Client: My target is a DUF4286 family protein from Phycisphaerales: MSAQGPISLTVSPVAYTVIAETANSDSARAFSDWLLNGHIADVIRAGALSGSLVRIDTGDSQIYRFEVRYMFASDAAFRAYEAGPAASLRAEGIALFGPDSEHHVHFERTLGTVLNDSVRG
My starting minibinder, 72 residues long, is: RRYEVDLDNDPEIVRDLLRYFRRPDGRDPSPSEIVRRLRELQAFARERGGVPEGQEDVAEALEAVMRERAAR

Here is the predicted structure of the unmutated complex.
Amino acid sequence: MSAQGPISLTVSPVAYTVIAETANSDSARAFSDWLLNGHIADVIRAGALSGSLVRIDTGDSQIYRFEVRYMFASDAAFRAYEAGPAASLRAEGIALFGPDSEHHVHFERTLGTVLNDSVRG
Amino acid sequence: RRYEVDLDNDPEIVRDLLRYFRRPDGRDPSPSEIVRRLRELQAFARERGGVPEGQEDVAEALEAVMRERAAR
């Protein structure tokens, strides 16, 4: 972070979050491998500042739940991603893990504005 | 008794139940939703007997899975 640059217009980062679930261990492995072996890097290359993959503890040993969170510098940065490269990246995921695939994974998506980032301190 | 499945000791029950809820339009319930509904069914059956309103499809799916397993 540049501390002494020109006048900076502070914009809030946004978090694009995908919550993924499957009850099939082979599907969970295929999904997490796909994310780790290229897809997260592709989303970063397409405009995200970072991407994380977290296995969420649900309390049910049969449920494989993941959080994939991509940070974007601003709403505008996310909209540029969505208007351009997002479509092909999303289509790849649907082909591999969508309702008609061998490894169907249930997805929910959210977009949020970062209200506080204490690590910036 | 009737809906006595132990989620911790039946590692495939949620996967097996989900087959009965697959939708081509992608509006199928999540695995976590099926677990929640199954737990509600079990709690209701234990306390009150029968099947709670809105869980008839989960009860039918569970009965179908158990019949399929008994036929093996």
Where do they meet?

Consultant: The binder's first helix lies against target A23, N24, P99 and H104, and its backbone hydrogen-bonds to target Q62. A binder loop passes target H106, and the second helix meets target E21, T22, D60, I63 and R65. All structures and binding effects here are computed predictions, not measurements.

Client: Would P to N at position 11, I to A at 13 and S to R at 32 tighten or loosen the grip?

Consultant: Loosen it, by prediction, with no reliable docking. Binder P11 and I13 only graze target Q62, but S32 hydrogen-bonds to target E21 and R65. Arginine there could crowd and repel R65, though no substitution is isolated.

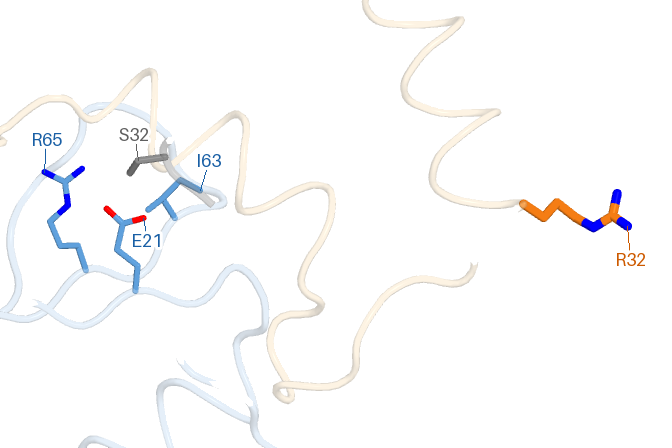
S to R at position 32, overlaid on the template's pose near target E21, I63 and R65, with the old side chain gray, the new orange and target residues blue. Dashes in these pictures mark polar contacts in a single prediction; the discussion ignores those that don't recur across predictions.

Client: Briefly: D to W at position 10, P to A at 11, R to S at 39, and binding?

Consultant: They impair predicted binding and leave the pose uncertain. Binder D10's backbone bonds to target Q62, and R39 forms a salt bridge with target D60. Serine cannot supply that charge, but the loop substitutions may also matter.

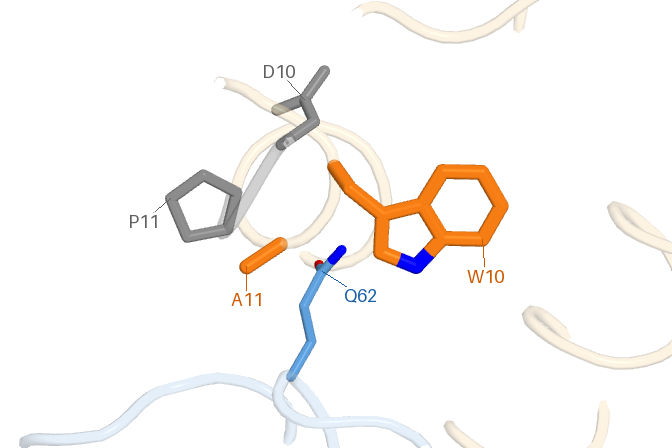
D to W at position 10 and P to A at 11, overlaid on the template's pose near target Q62.

Client: Does S to N at position 30 gain or lose affinity?

Consultant: It loses predicted affinity. Binder S30 rests against target H106 just ahead of helix 2, and the mutant finds no dependable placement. Perhaps only a small side chain fits.

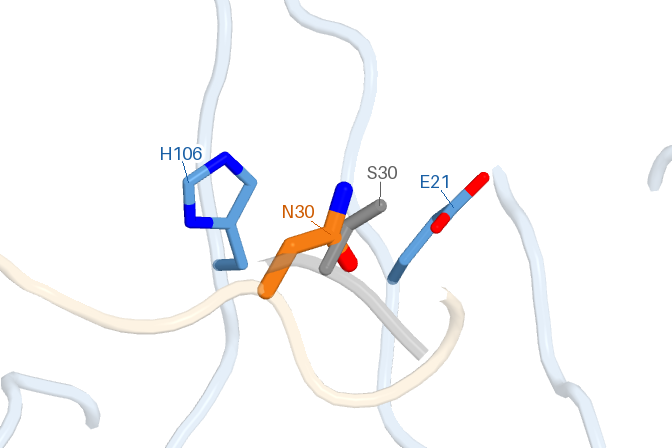
S to N at position 30, near target E21 and H106.

Client: Is binding impaired by R to K at position 22 with P to S at 31?

Consultant: Yes, in the prediction, and the docking becomes unclear. Binder R22 hydrogen-bonds to target H104 and the P99 backbone, while P31 nestles against target E21, T22 and A23. Lysine has fewer bonding options and serine lacks proline's rigid ring; either could hurt.

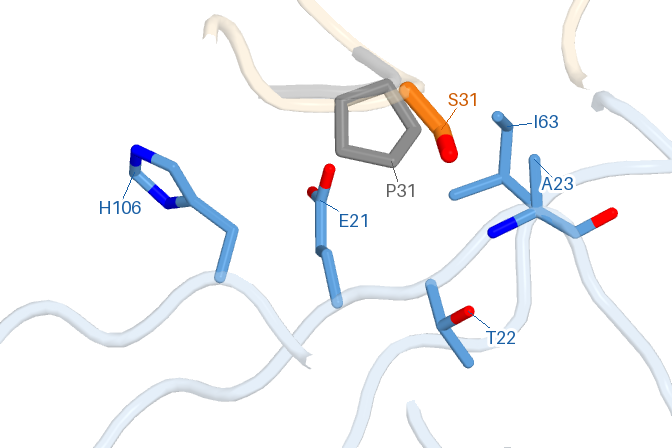
P to S at position 31, overlaid on the template's pose near target E21, T22, A23, I63 and H106.

Client: Does R to L at position 22, again with P to S at 31, make the binder stick better?

Consultant: No, predicted binding is worse, again without a settled pose. Leucine's side chain cannot make R22's hydrogen bonds. Both mutants share S31, which makes it a suspect without clearing position 22.

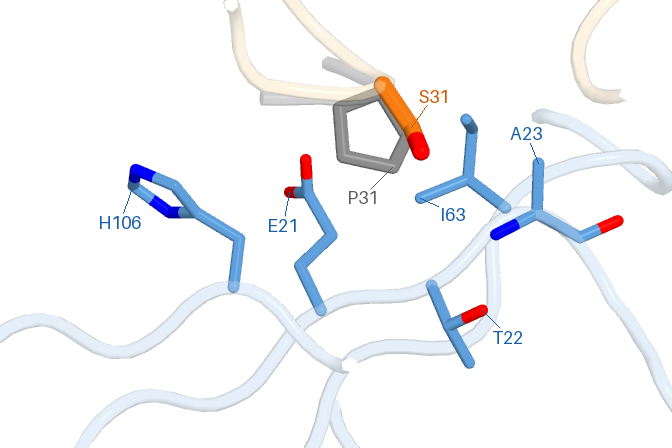
P to S at position 31, near target E21, T22, A23, I63 and H106.

Client: Imagine only S to I at position 32. How would affinity compare?

Consultant: It is expected to be lower, with no trustworthy pose. Isoleucine removes the hydroxyl serving target E21 and R65 and puts branched, greasy bulk beside their charges. This suggests S32 matters in itself.

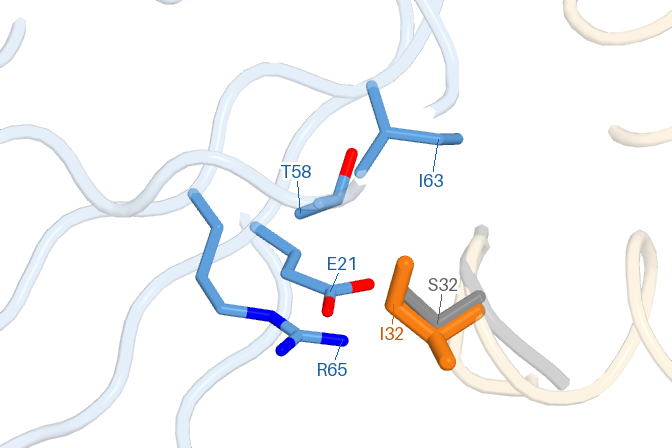
S to I at position 32, overlaid on the template's pose near target E21, T58, I63 and R65.

Client: Would V to M at position 14 with P to L at 29 tighten or loosen the hold?

Consultant: Loosen it, the prediction says, leaving the placement unresolved. Binder V14 sits against target A23 and Q62, whereas P29 only skims target H106. Methionine may fit poorly, or the loop may shift; this pair cannot tell us which.

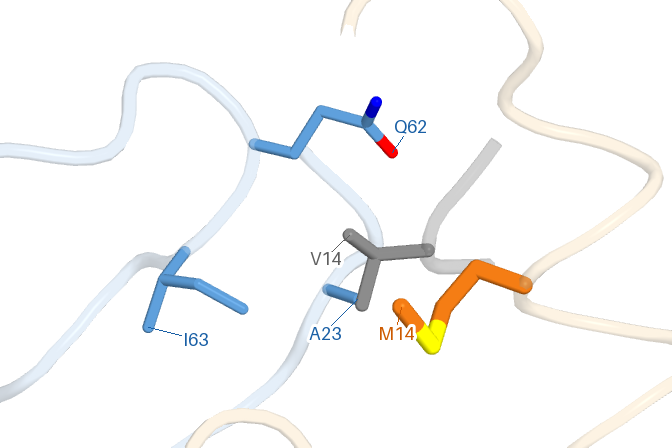
V to M at position 14, near target A23, Q62 and I63.

Client: Briefly: V to L at position 14 and binding?

Consultant: It improves predicted binding, so this mutant becomes the template. Leucine keeps the contact with target A23, although binder positions 10 and 14 lose their backbone bonds to Q62 and P31 leaves A23. The contacts do not explain the gain.

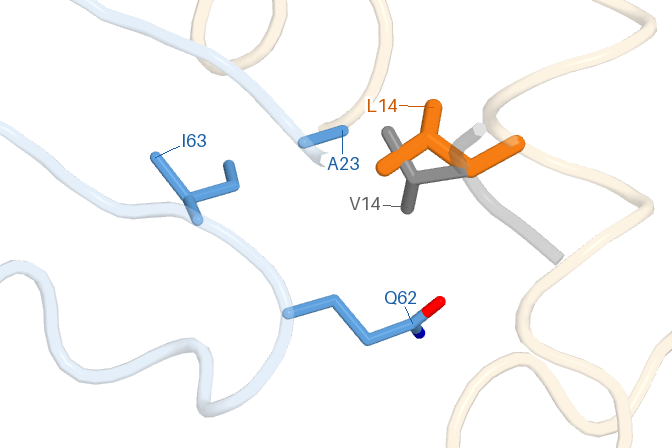
V to L at position 14, near target A23, Q62 and I63.

Client: Does L to F at position 7 gain or lose affinity?

Consultant: Neither; predicted affinity is about conserved, and L7 stays. Both residues bond to target Q62 through their backbone, which probably explains why the side chain matters little.

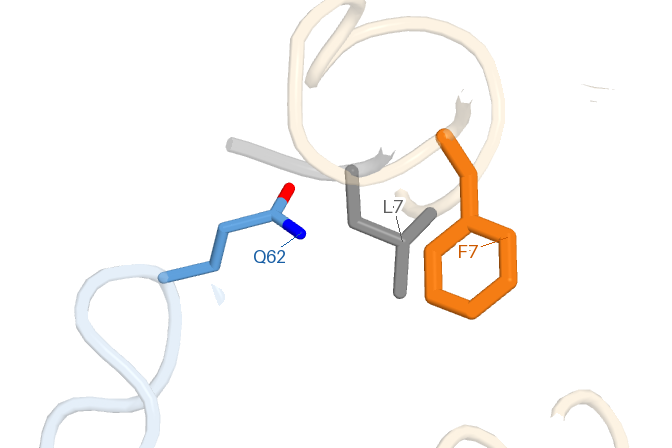
L to F at position 7, near target Q62.

Client: Is binding impaired by R to W at position 15, L to M at 18 and R to N at 48?

Consultant: Not at all; predicted binding is enhanced, and all three enter the template. Binder W15 keeps arginine's contacts with target A23 and N24 and adds H104. L18 only brushed A23, but M18 reaches target T22, H104 and V105. Binder D28 takes over from R22 in hydrogen-bonding to H104. Position 48 has no lasting target contact, so fuller packing along helix 1 is the likeliest cause, though unproven.

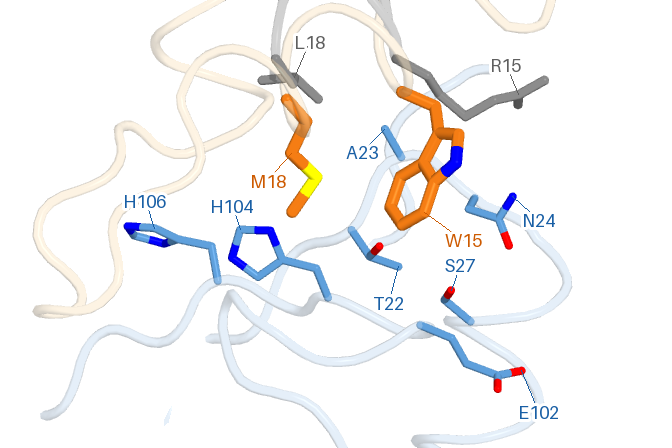
R to W at position 15 and L to M at 18, near target T22, A23, N24, S27, E102, H104 and H106.

Client: Does W to V at position 15 make it stick better?

Consultant: No, predicted binding stays roughly level, and W15 remains. Valine still meets target A23 and N24 but misses H104, while binder M18 trades V105 for A23. The large ring therefore seems dispensable.

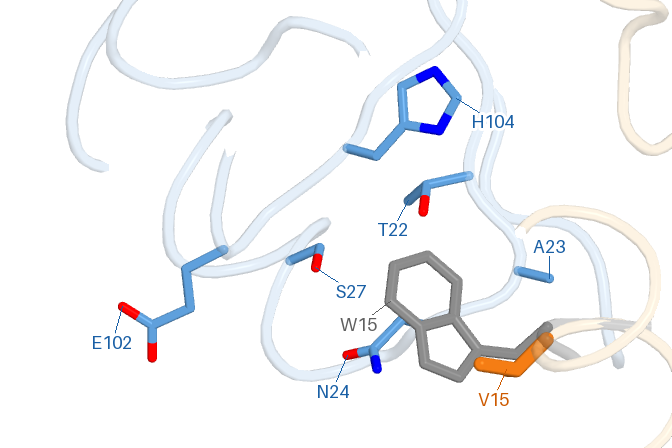
W to V at position 15, near target T22, A23, N24, S27, E102 and H104.

Client: Suppose the only difference is S to Y at position 32. How does affinity compare?

Consultant: It is predicted to be far lower, with no credible docking. Tyrosine has a hydroxyl, but on a ring probably too large to reproduce serine's bonds to target E21 and R65. Like the arginine and isoleucine mutants, this points to limited room.

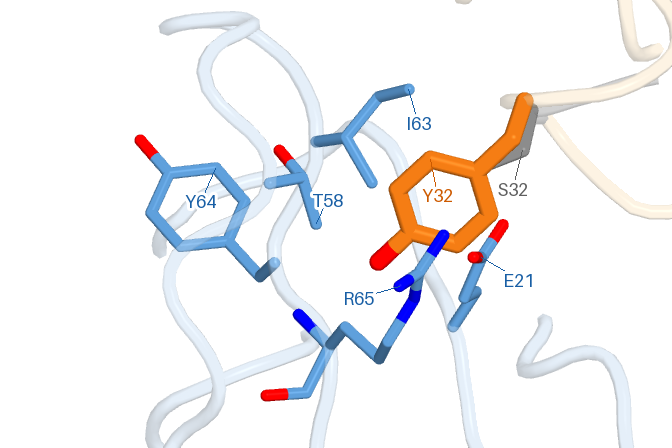
S to Y at position 32, overlaid on the template's pose near target E21, T58, I63, Y64 and R65.

Client: Would P to L at position 29 alone tighten or loosen the grip?

Consultant: Tighten it, by prediction, and L29 joins the template. Like proline, leucine only skims target H106, but binder M18 now leans on H106, and D28 on both H104 and H106, while R22 loses its bond to the P99 backbone. Removing proline may let the loop settle. That casts suspicion on M14 in the earlier pair, although the template differed.

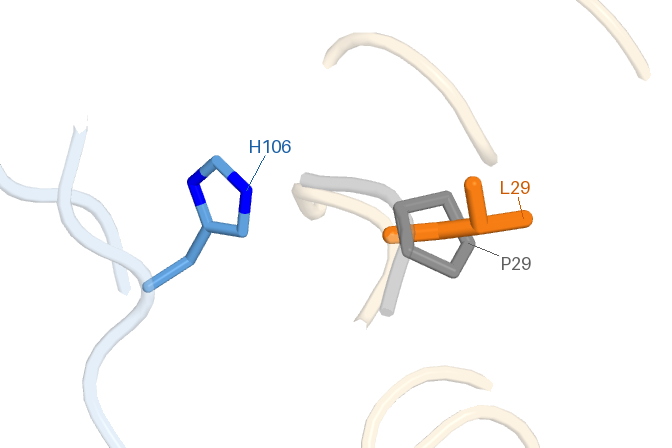
P to L at position 29, near target H106.

Client: Briefly: M to Q at position 66 and binding?

Consultant: Essentially no predicted effect, so M66 stays. Neither residue engages the target steadily from helix 3, and a regained contact between binder L14 and target I63 brings no evident benefit.

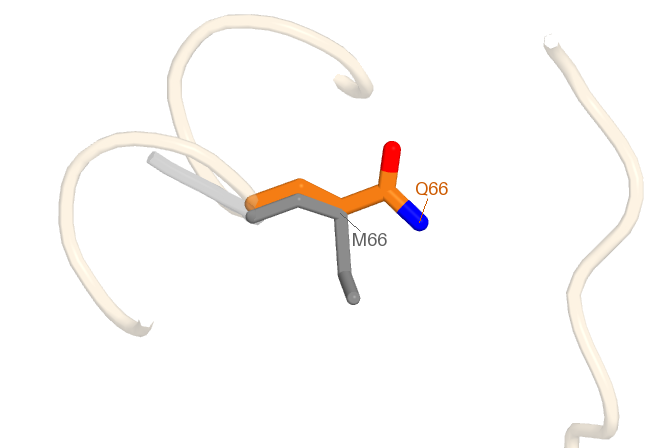
M to Q at position 66, with no target residue close enough to draw.

Client: Does R to Q at position 22 gain or lose affinity?

Consultant: It loses a great deal of predicted affinity. Glutamine keeps arginine's contact with target P99 and even hydrogen-bonds to H104, but binder D28 stops nestling against H104 and the salt bridge from R39 to target D60 disappears. Losing positive charge near acidic target D100 may contribute; the local contacts alone do not explain so large a drop.

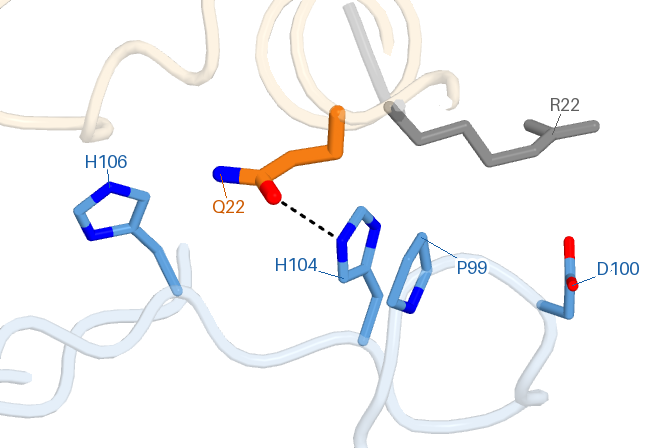
R to Q at position 22, near target P99, D100, H104 and H106.

Client: Is binding impaired by P to H at position 24 with V to A at 35?

Consultant: No, it is predicted to improve, and both carry forward. Binder position 24 makes no steady target contact either way, and position 35 stays at the fringe of target D60 and I63. Elsewhere, binder D10 and L14 recover their backbone bonds to Q62, L14 moves from A23 to I63, and some packing against H104 and H106 goes. The binder seems to reseat, through either substitution or both.

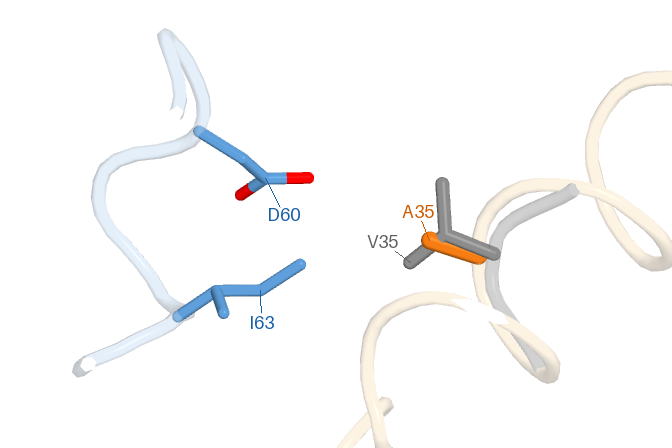
V to A at position 35, near target D60 and I63.

Client: Does R to K at position 22 with L to H at 29 help it stick?

Consultant: No, predicted binding worsens. In this template R22 touches target P99 and forms a salt bridge with D100, and lysine does both. H29 grazes H106 as leucine does. The contacts leave the loss unexplained, and either substitution could be responsible.

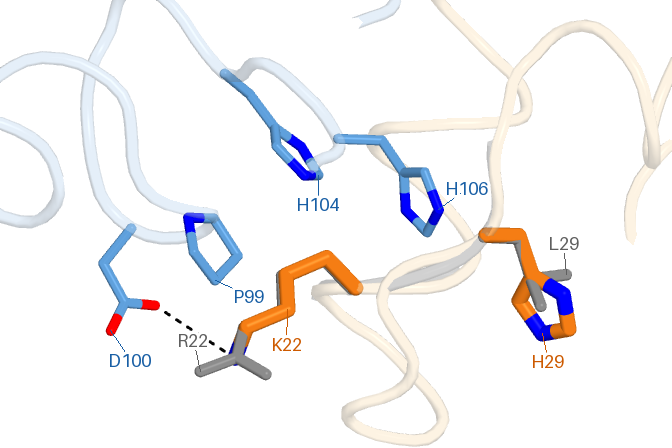
R to K at position 22 and L to H at 29, near target P99, D100, H104 and H106.

Client: Imagine L to V at position 29 with A to L at 35. How would affinity compare?

Consultant: It is expected to be comparable, so the template stands. V29 remains marginal to target H106, while L35 presses against D60 and I63. That added contact brings no net gain, though the substitutions could offset each other.

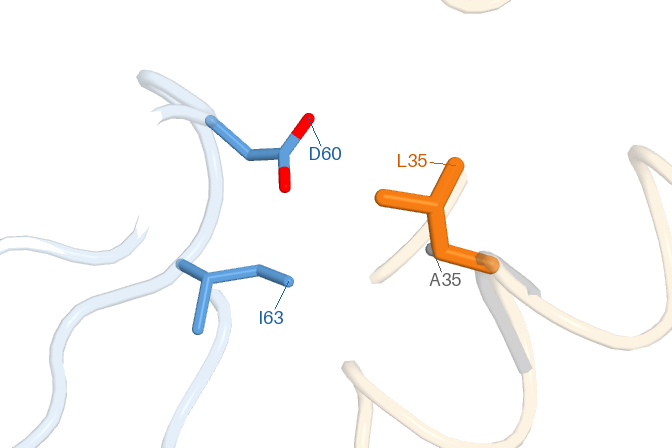
A to L at position 35, near target D60 and I63.

Client: Which design is best overall?

Consultant: The one carrying L14, W15, M18, H24, L29, A35 and N48, with a confidently modelled interface and far better predicted binding than the start: RRYEVDLDNDPEILWDLMRYFRRHDGRDLSPSEIARRLRELQAFARENGGVPEGQEDVAEALEAVMRERAAR

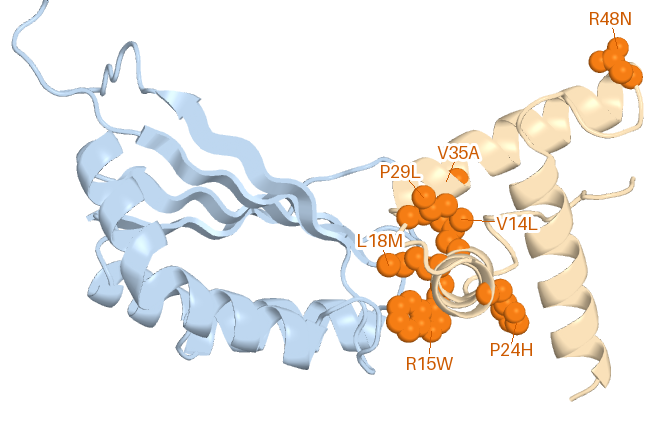
The final complex, with the target pale blue, the binder pale orange and side chains differing from the start as orange spheres.

Client: What does this target want from a binder?

Consultant: The predictions favor a small, polar serine at binder position 32 for target E21 and R65, preceded by S30 against H106 and P31 against E21, T22, A23 and I63. They favor nonpolar side chains along helix 1: L14 by Q62 and I63, tryptophan or valine at 15 by A23 and N24, and M18 by T22 and H104.

The best design also pairs binder R22 with target D100 and R39 with D60, hydrogen-bonds D28 to H104 and H106 and R19 to the S101 backbone, and holds Q62 through backbone bonds from positions 7, 10 and 14. Leucine is favored over proline at 29, while 7, 35 and 66 appear tolerant.

The predictions argue against bulk at 32, asparagine at 30 and replacing R22, especially with glutamine. Replacing P31 or R39 also looks risky, though that evidence comes only from combined substitutions.